# Designing a minibinder for an ATP-cone domain-containing protein

The target was an ATP-cone domain-containing protein from Limisphaerales, possibly a single domain of the full protein. Its binding site lay along an exposed strand at the C-terminus, flanked by helices bearing arginines and hydrophobic side chains.

Target sequence: MILLATDYLLFELSSGERIPYSAERITALLAGQGCQRVDHEYLEQMVKAVFHYFRHEQARDTVTPEEFSQALEQVIREYLERPAGASPEVPADRVPSADLRLLAEAAGRTELLFFPELRRAVRMQLQRSPGRVEFHGLRACVKRLAGARRWCPRCEALRDRIVDYLRACLREAAPGECLLVVD

Starting binder, 66 residues: QPEFDFRLRQKGFSVEYEPRHVYIVKDDDDDDDEEDDRIFKELIEIFAENKNPDEAYVLAREKLFQ

In silico complex, binder last:
């Protein structure tokens, strides 16, 4: 009989692998990347709350990195009261865009850290309610995250998950009409 | 309509839309096809210039692959 600790979740990667992580390990990975600007103690509490949500409120033991990222953002937003529309930028006349390859590098080429970075990028690009946003470098981004030199089935699975996540992020963050272009 | 969607997919393009949002994605490994780049740009501009996605779809069907 094999028993998992109550603080573990299985993270289903694009490869189909399900890797157990504790709340403490996830917290360490997030803190070590510098992706989160939150005290380690607060971050750990937030990660534990997300683990409890999935394990006990959703009765799940397996999650994807993007599902975890979405839930974590909701918890962070609830505790940190973010300034609405506080942008130091002058009005932009250009189409907002972001480079997915750079986001993959900022995430250390790790799926777990990539989806929080992508969600943040989507929210940043949508701050001014633009009619159009662009994300570039999809295939190169996917290959970097999958660790692949050539396009393969793992890349296809991950590509689909990234596109689906972008759609979900847009639905959450863009109250008005918006055209999402991904190439 | 099925023929148009098939031709888009052959080039690695996809278009999805909801009442407020349009998603245009290019996912192919052929970087050197100038005609595909032209078609992709025209697809984007048609949906960008037409707020009604159903009308934009009809216009794209009429203008692309003719």
């Amino acid at each position: 009989m094999i028993l998992l600790a109550t603080d573990y979740l299985l993270f289903e990667l694009s490869s189909g692998e399900r890797i157990p992580y504790s709340a403490e390990r996830i917290t360490a990975l997030l803190a070590g990347q510098g992706c989160q600007r939150v005290d380690h103690e607060y971050l750990e509490q937030m990660v534990k709350a997300v683990f409890h949500y999935f394990r006990h409120e959703q009765a799940r033991d397996t999650v994807t990195p993007e599902e975890f990222s979405q839930a974590l953002e909701q918890v962070i937003r609830e505790y940190l009261e973010r300034p609405a529309g506080a942008s130091p930028e002058v009005p932009a006349d250009r189409v907002p865009s972001a480079d997915l390859r750079l986001l993959a590098e900022a995430a250390g080429r790790t799926e777990l850290l990539f989806f929080p970075e992508l969600r943040r990028a989507v929210r940043m690009q949508l701050q001014r309610s633009p009619g159009r946003v662009e994300f570039h470098g999809l295939r190169a981004c996917v290959k970097r995250l999958a660790g692949a030199r050539r396009w393969c089935p793992r890349c296809e699975a991950l590509r689909d998950r990234i596109v689906d996540y972008l759609r979900a992020c847009l639905r959450e963050a863009a109250p008005g009409e918006c055209l999402l272009v991904v190439d | 309509q099925p023929e148009f969607d098939f031709r888009l997919r052959q080039k690695g393009f996809s278009v999805e839309y909801e009442p407020r949002h349009v998603y245009i994605v290019k996912d192919d490994d052929d970087d050197d096809d100038e005609e595909d780049d032209r078609i992709f740009k025209e697809l984007i501009e048609i949906f960008a210039e037409n707020k009604n996605p159903d009308e934009a779809y009809v216009l794209a069907r009429e203008k692309l692959f003719q």

All structures and outcomes here were computed rather than measured.

Initially, the binder's second strand paired with the target's strand, forming backbone hydrogen bonds from binder V22, I24 and K26 to target C178, L180 and V182. Binder H21, Y23 and V25 lay against a target helix, while F40 and I44, from the binder's second helix, covered target V181. Binder E16, E18 and D27 formed salt bridges with target arginines.

Each candidate added mutations to the working design, the best so far, and was compared with it.

## D27E/K51R

With D27E/K51R in place, predicted binding stayed level. Binder loop residue D27 had formed salt bridges with target R139 and R159. The longer glutamate lost them and approached the like-charged target D160, though it hydrogen-bonded to R159 through the backbone. Binder D28 picked up a salt bridge with R159, perhaps compensating. Position 51 only grazed target E177 either way. Neither mutation was kept.

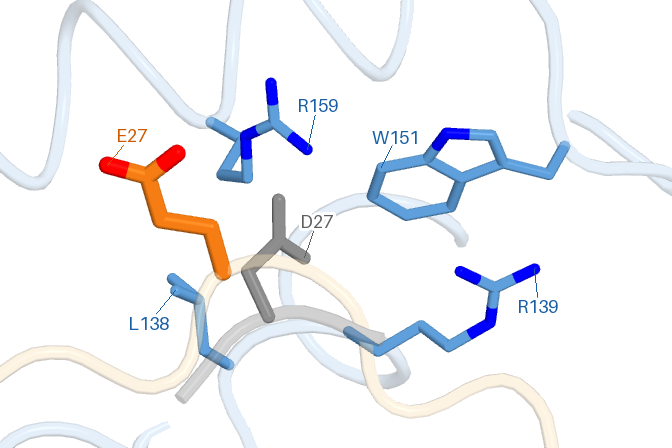
Binder D27E near target R139 and R159, with the old side chain gray, the new one orange and target residues blue. These views use one predicted model apiece and draw its polar contacts as dashes; the text goes by what most predictions agree on, which may be fewer bonds.

## H21F/I44V

Carrying H21F/I44V, the modelled complex appeared far more stable than the working design. On the binder's pairing strand, F21 retained the histidine's contacts with target L170, R171 and C178 and also rested against A174. The histidine's hydrogen bonds to the backbone of target A174 and G176 passed to binder R20, which released target P175. Phenylalanine plausibly suited this largely nonpolar patch, with the arginine serving the polar backbone. V44 still touched target V181, and its contribution could not be separated. Both mutations entered the working design.

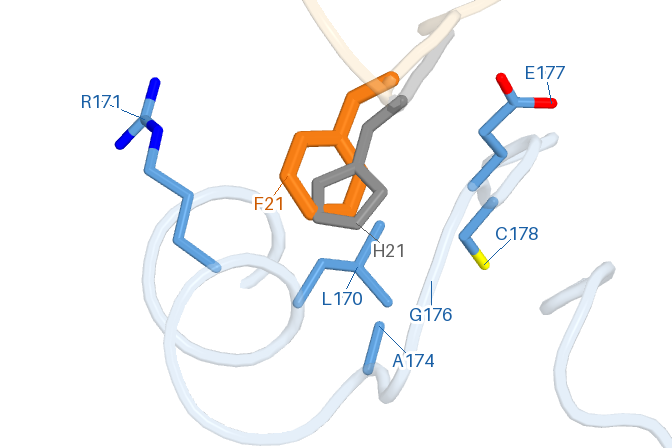
Binder H21F among target L170, R171, A174, G176 and C178.

## R20K/F21M/D27W

For R20K/F21M/D27W, the predicted outcome was a loss of affinity. Binder K20 kept its backbone pairing with target C178 but lacked the arginine's hydrogen bonds to A174 and G176. M21 traded contact with target C178 for P175. W27 spread over target R159, D160 and V163 but could form no salt bridges. Any of these changes might have contributed, and none was kept.

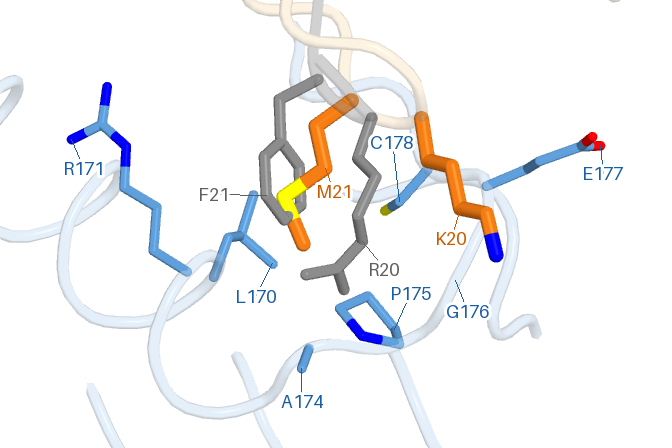
Binder F21M and R20K beside target L170, R171 and the stretch from A174 to C178.

## F6E/K26Y/D28P

When F6E/K26Y/D28P was introduced, predicted binding declined. Binder Y26 paired with target V182 and touched D183 as lysine had, and P28 preserved a backbone hydrogen bond to target R139. Position 6, in the binder's first helix, had no lasting target contact in either form. The contacts did not explain the decline, although a charge replacing F6 might have disturbed the binder's own fold. The candidate was dropped.

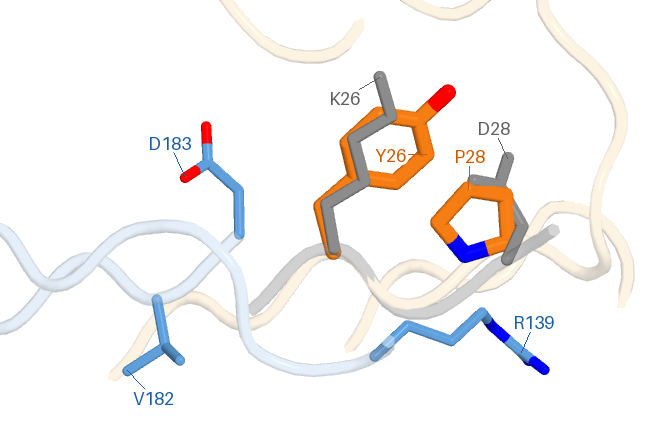
Binder K26Y and D28P near target R139, V182 and D183.

## E18V/Y23F

With E18V/Y23F, binding was expected to be far poorer, and no reliable bound arrangement emerged. Binder E18, on the first strand, had formed a salt bridge with target R171, which valine could not do. Y23 had lain against target R167, L170 and L180; phenylalanine retained the ring but lacked the hydroxyl. Either loss could have mattered, and the pair was discarded.

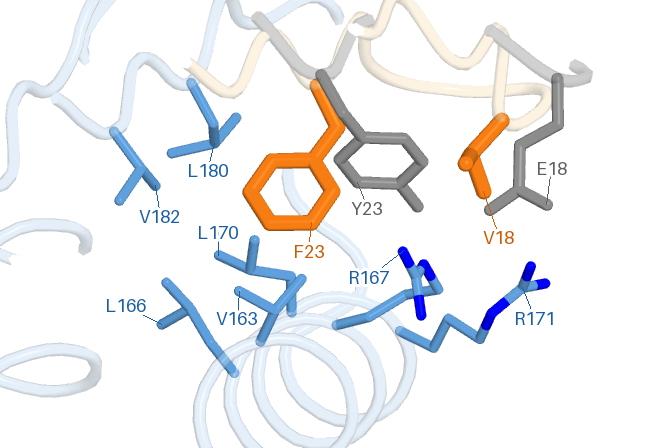
Binder Y23F and E18V with target R167, L170, R171 and L180.

## V22I/F40H

With V22I/F40H in place, predicted binding fell sharply, leaving no trustworthy model of the complex. Binder V22 had paired with target C178 and L180 while its side chain touched L179, and F40 had covered target V181 and D183. Isoleucine may have crowded the strand pairing, or the more polar histidine may have covered V181 poorly. Neither was retained.

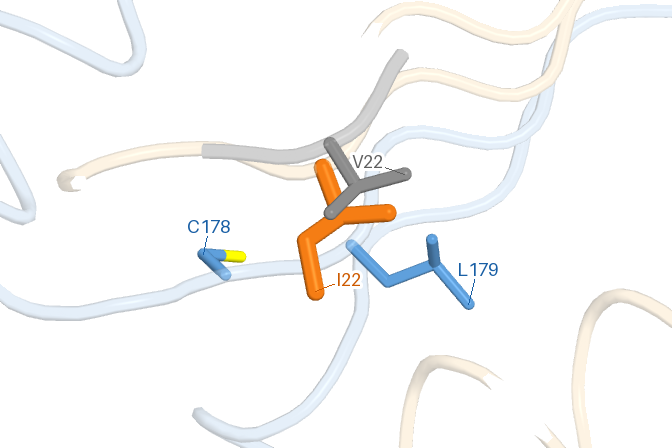
Binder V22I beside target C178 and L179.

## V22T/Y23D

Carrying V22T/Y23D, the modelled complex appeared far less stable, and the binder's placement was uncertain. Both mutations made the middle of the pairing strand more polar: threonine put a hydroxyl where valine had met target L179, and aspartate removed the ring lying over target L170 and L180. Nearby target R167 apparently offered too little compensation. The working design stood.

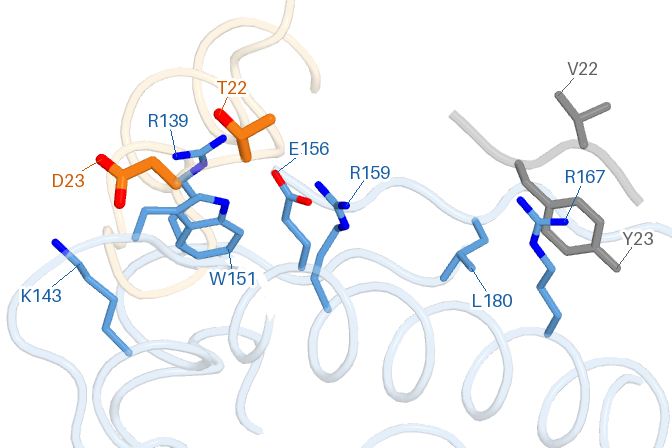
Binder Y23D and V22T, laid onto the earlier design's pose, with target residues including R159, R167 and L180.

## R20K/V44D

For R20K/V44D, the predicted outcome was a large loss of affinity. Binder K20 again lacked the hydrogen bonds to the target loop, and the binder shifted. D44 left target V181, forming salt bridges with R109 and R144 near the like-charged E105. Despite other new contacts, binder V25 lost target V182, and D27 lost its bridge to target R139. A charge probably suited the nonpolar V181 poorly, though the lysine may have shared the blame. Both were rejected.

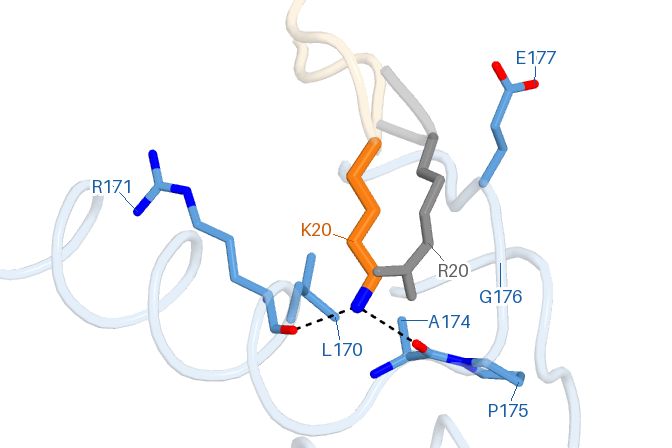
Binder R20K near target A174, P175, G176 and E177.

## D27E/V44N

When D27E/V44N was introduced, predicted binding declined steeply, with no dependable pose. Binder D27 had bridged target R139 and R159, and V44 had rested on target V181. Because D27E had been tolerated in an earlier background, suspicion fell mainly on asparagine, another polar side chain facing a hydrophobic partner. The candidate was set aside.

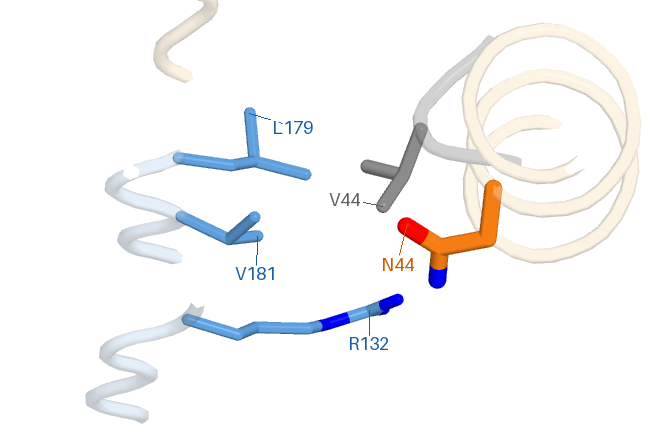
Binder V44N, laid onto the earlier design's pose, near target R132, L179 and V181.

## R20H/I24L

With R20H/I24L, binding was expected to be much poorer. Binder H20 only brushed the target loop, losing the arginine's hydrogen bonds and its backbone pairing with C178. F21 slipped off target A174, while binder E18, F21 and Y23 made new contacts with target R167. L24 preserved the isoleucine's contacts with target L179, L180 and V182, so position 20 seemed the likelier cause. Neither mutation was kept.

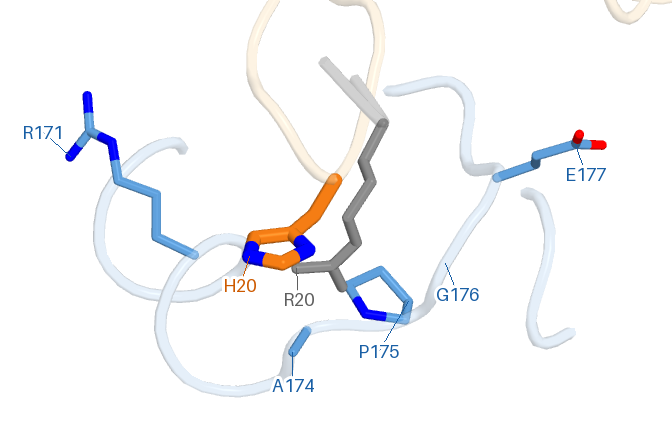
Binder R20H beside target R171 and the loop from A174 to E177.

## F13I/K41R

With F13I/K41R in place, predicted binding rose. In the binder's second helix, K41 had made no lasting target contact, whereas R41 reached target E134 to form a salt bridge, despite coming near the like-charged R132. That bridge may have helped. Position 13, on the first strand, had no persistent target contact in either form, though it could have acted through the fold. Both mutations joined the working design.

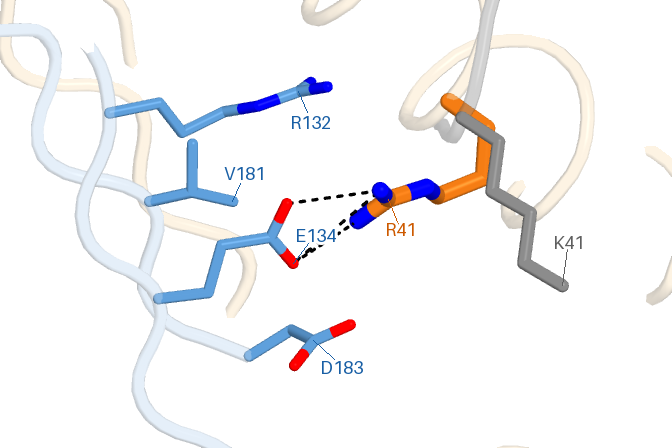
Binder K41R with target R132, E134, V181 and D183.

## Y23E/D27P

Carrying Y23E/D27P, the modelled complex appeared far less stable, with no convincing pose. Glutamate removed the binder's aromatic ring from target R167 and L180. Proline removed the carboxylate bridging target R139 and R159 and constrained the backbone just beyond the pairing strand. Either could have disrupted the interface, and the candidate was dropped.

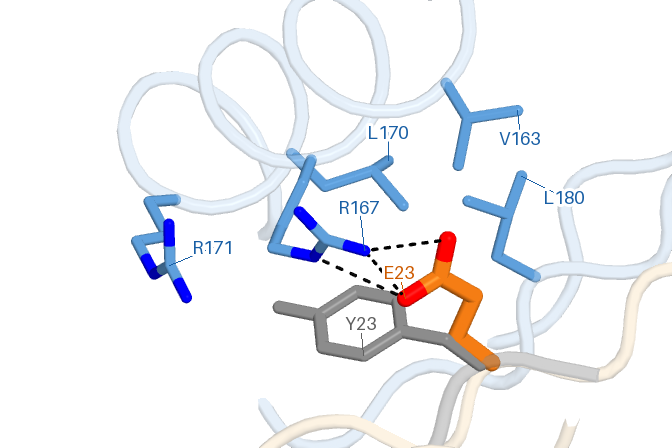
Binder Y23E among target V163, R167, L170, R171 and L180.

## E18Y/F40V

For E18Y/F40V, the predicted outcome was a large loss of affinity, and the binder could not be placed reliably. Tyrosine could not replace the salt bridge from binder E18 to target R171. Valine was hydrophobic but perhaps too short to cover target V181 and D183 as F40 had. Neither mutation was retained.

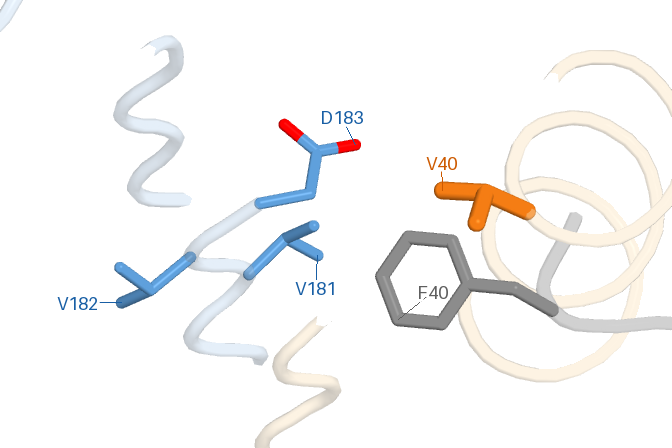
Binder F40V near target V181, V182 and D183.

## F21M/D28E/R41K

When F21M/D28E/R41K was introduced, predicted binding declined sharply. Binder M21 touched target L170 and C178 but lost R171 and A174, suggesting that a flexible chain filled this patch less well than a ring. E28 lost the backbone hydrogen bond to target R139, and K41 gave up the salt bridge with target E134. The cost could not be apportioned, and the working design stood.

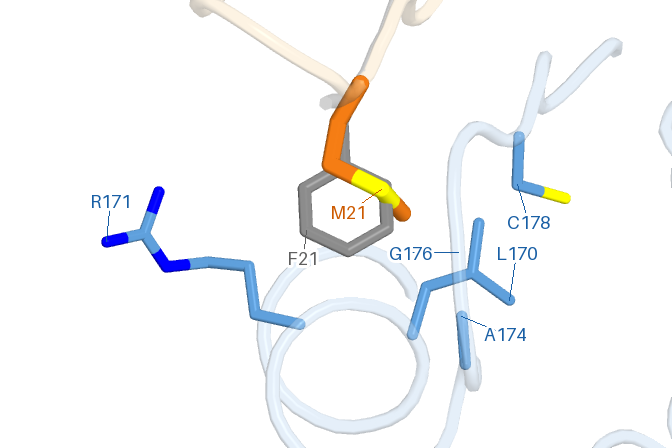
Binder F21M with target L170, R171, A174 and C178.

## K26F/D28P/D29G

With K26F/D28P/D29G, binding was expected to be better. Binder F26 retained the pairing with target V182 and contact with D183. P28 had no lasting target contact, giving up the hydrogen bond to R139, which position 29 still only grazed. However, binder D30 gained a salt bridge with R139, and R41 was no longer close to target R132. Proline and glycine may have reshaped the acidic loop favorably, although D28P had also appeared in a weaker candidate. All three were carried forward.

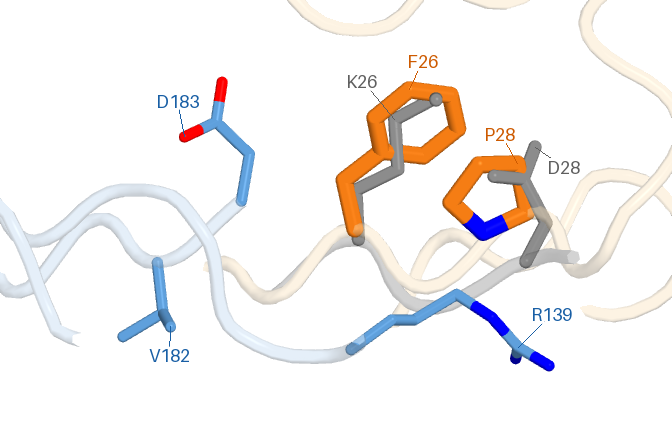
Binder K26F and D28P near target R139, V182 and D183.

## G29W/F40I

With G29W/F40I in place, predicted binding fell steeply. Binder W29 and D27 reached target W151, and P28 regained its backbone hydrogen bond to target R139, but D30 lost its salt bridge there. I40 left target V181 and scarcely reached D183. The added loop contacts apparently failed to offset these losses, and both mutations were rejected.

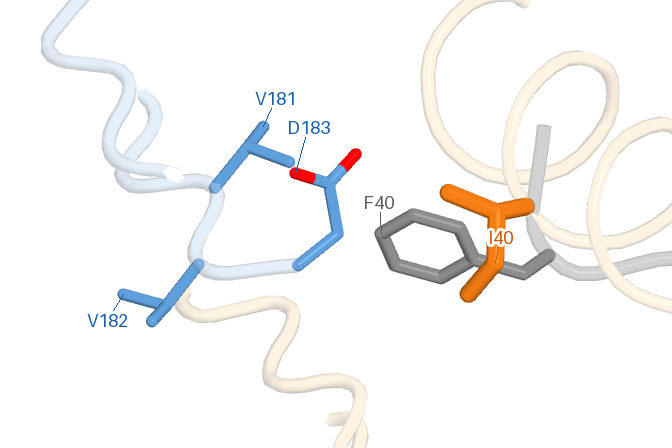
Binder F40I near target V181, V182 and D183.

## The resulting design

The best design overall carried F13I/H21F/K26F/D28P/D29G/K41R/I44V. Its predicted binding far exceeded that of the starting binder, and its interface was modelled with confidence.

Final sequence: QPEFDFRLRQKGISVEYEPRFVYIVFDPGDDDDEEDDRIFRELVEIFAENKNPDEAYVLAREKLFQ

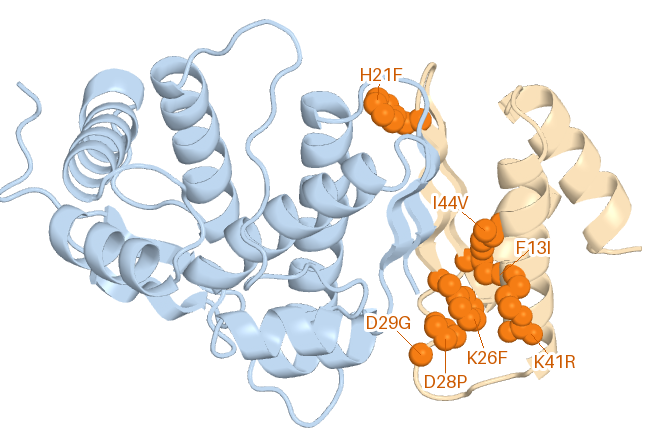
The whole final complex, with the target pale blue, the binder pale orange and side chains differing from the start as orange spheres.

## What the target wanted

The predictions favored a binder strand paired with target C178, L180 and V182, with a largely hydrophobic surface: F21 against target L170 and A174, Y23 against R167 and L180, V22 and I24 against L179, and V25 against V163. Over target V181, they favored a large aromatic at binder position 40 and a small hydrophobic residue at 44.

Around this core, they favored binder R20 for hydrogen bonds to the target's loop backbone, and carboxylates at E18, D27 and D30 for target R171, R159 and R139. Binder R41, F26 and the P28/G29 loop belonged to favorable combinations, although the bridge from R41 to target E134 was not among the final design's main contacts.

Since mutations always came in groups, the warnings remained inferences. The predictions argued against polar replacements at binder positions 22 and 44, acids at 23, smaller side chains at 40, methionine at 21, and removing either the arginine at 20 or the negative charges at 18 and 27.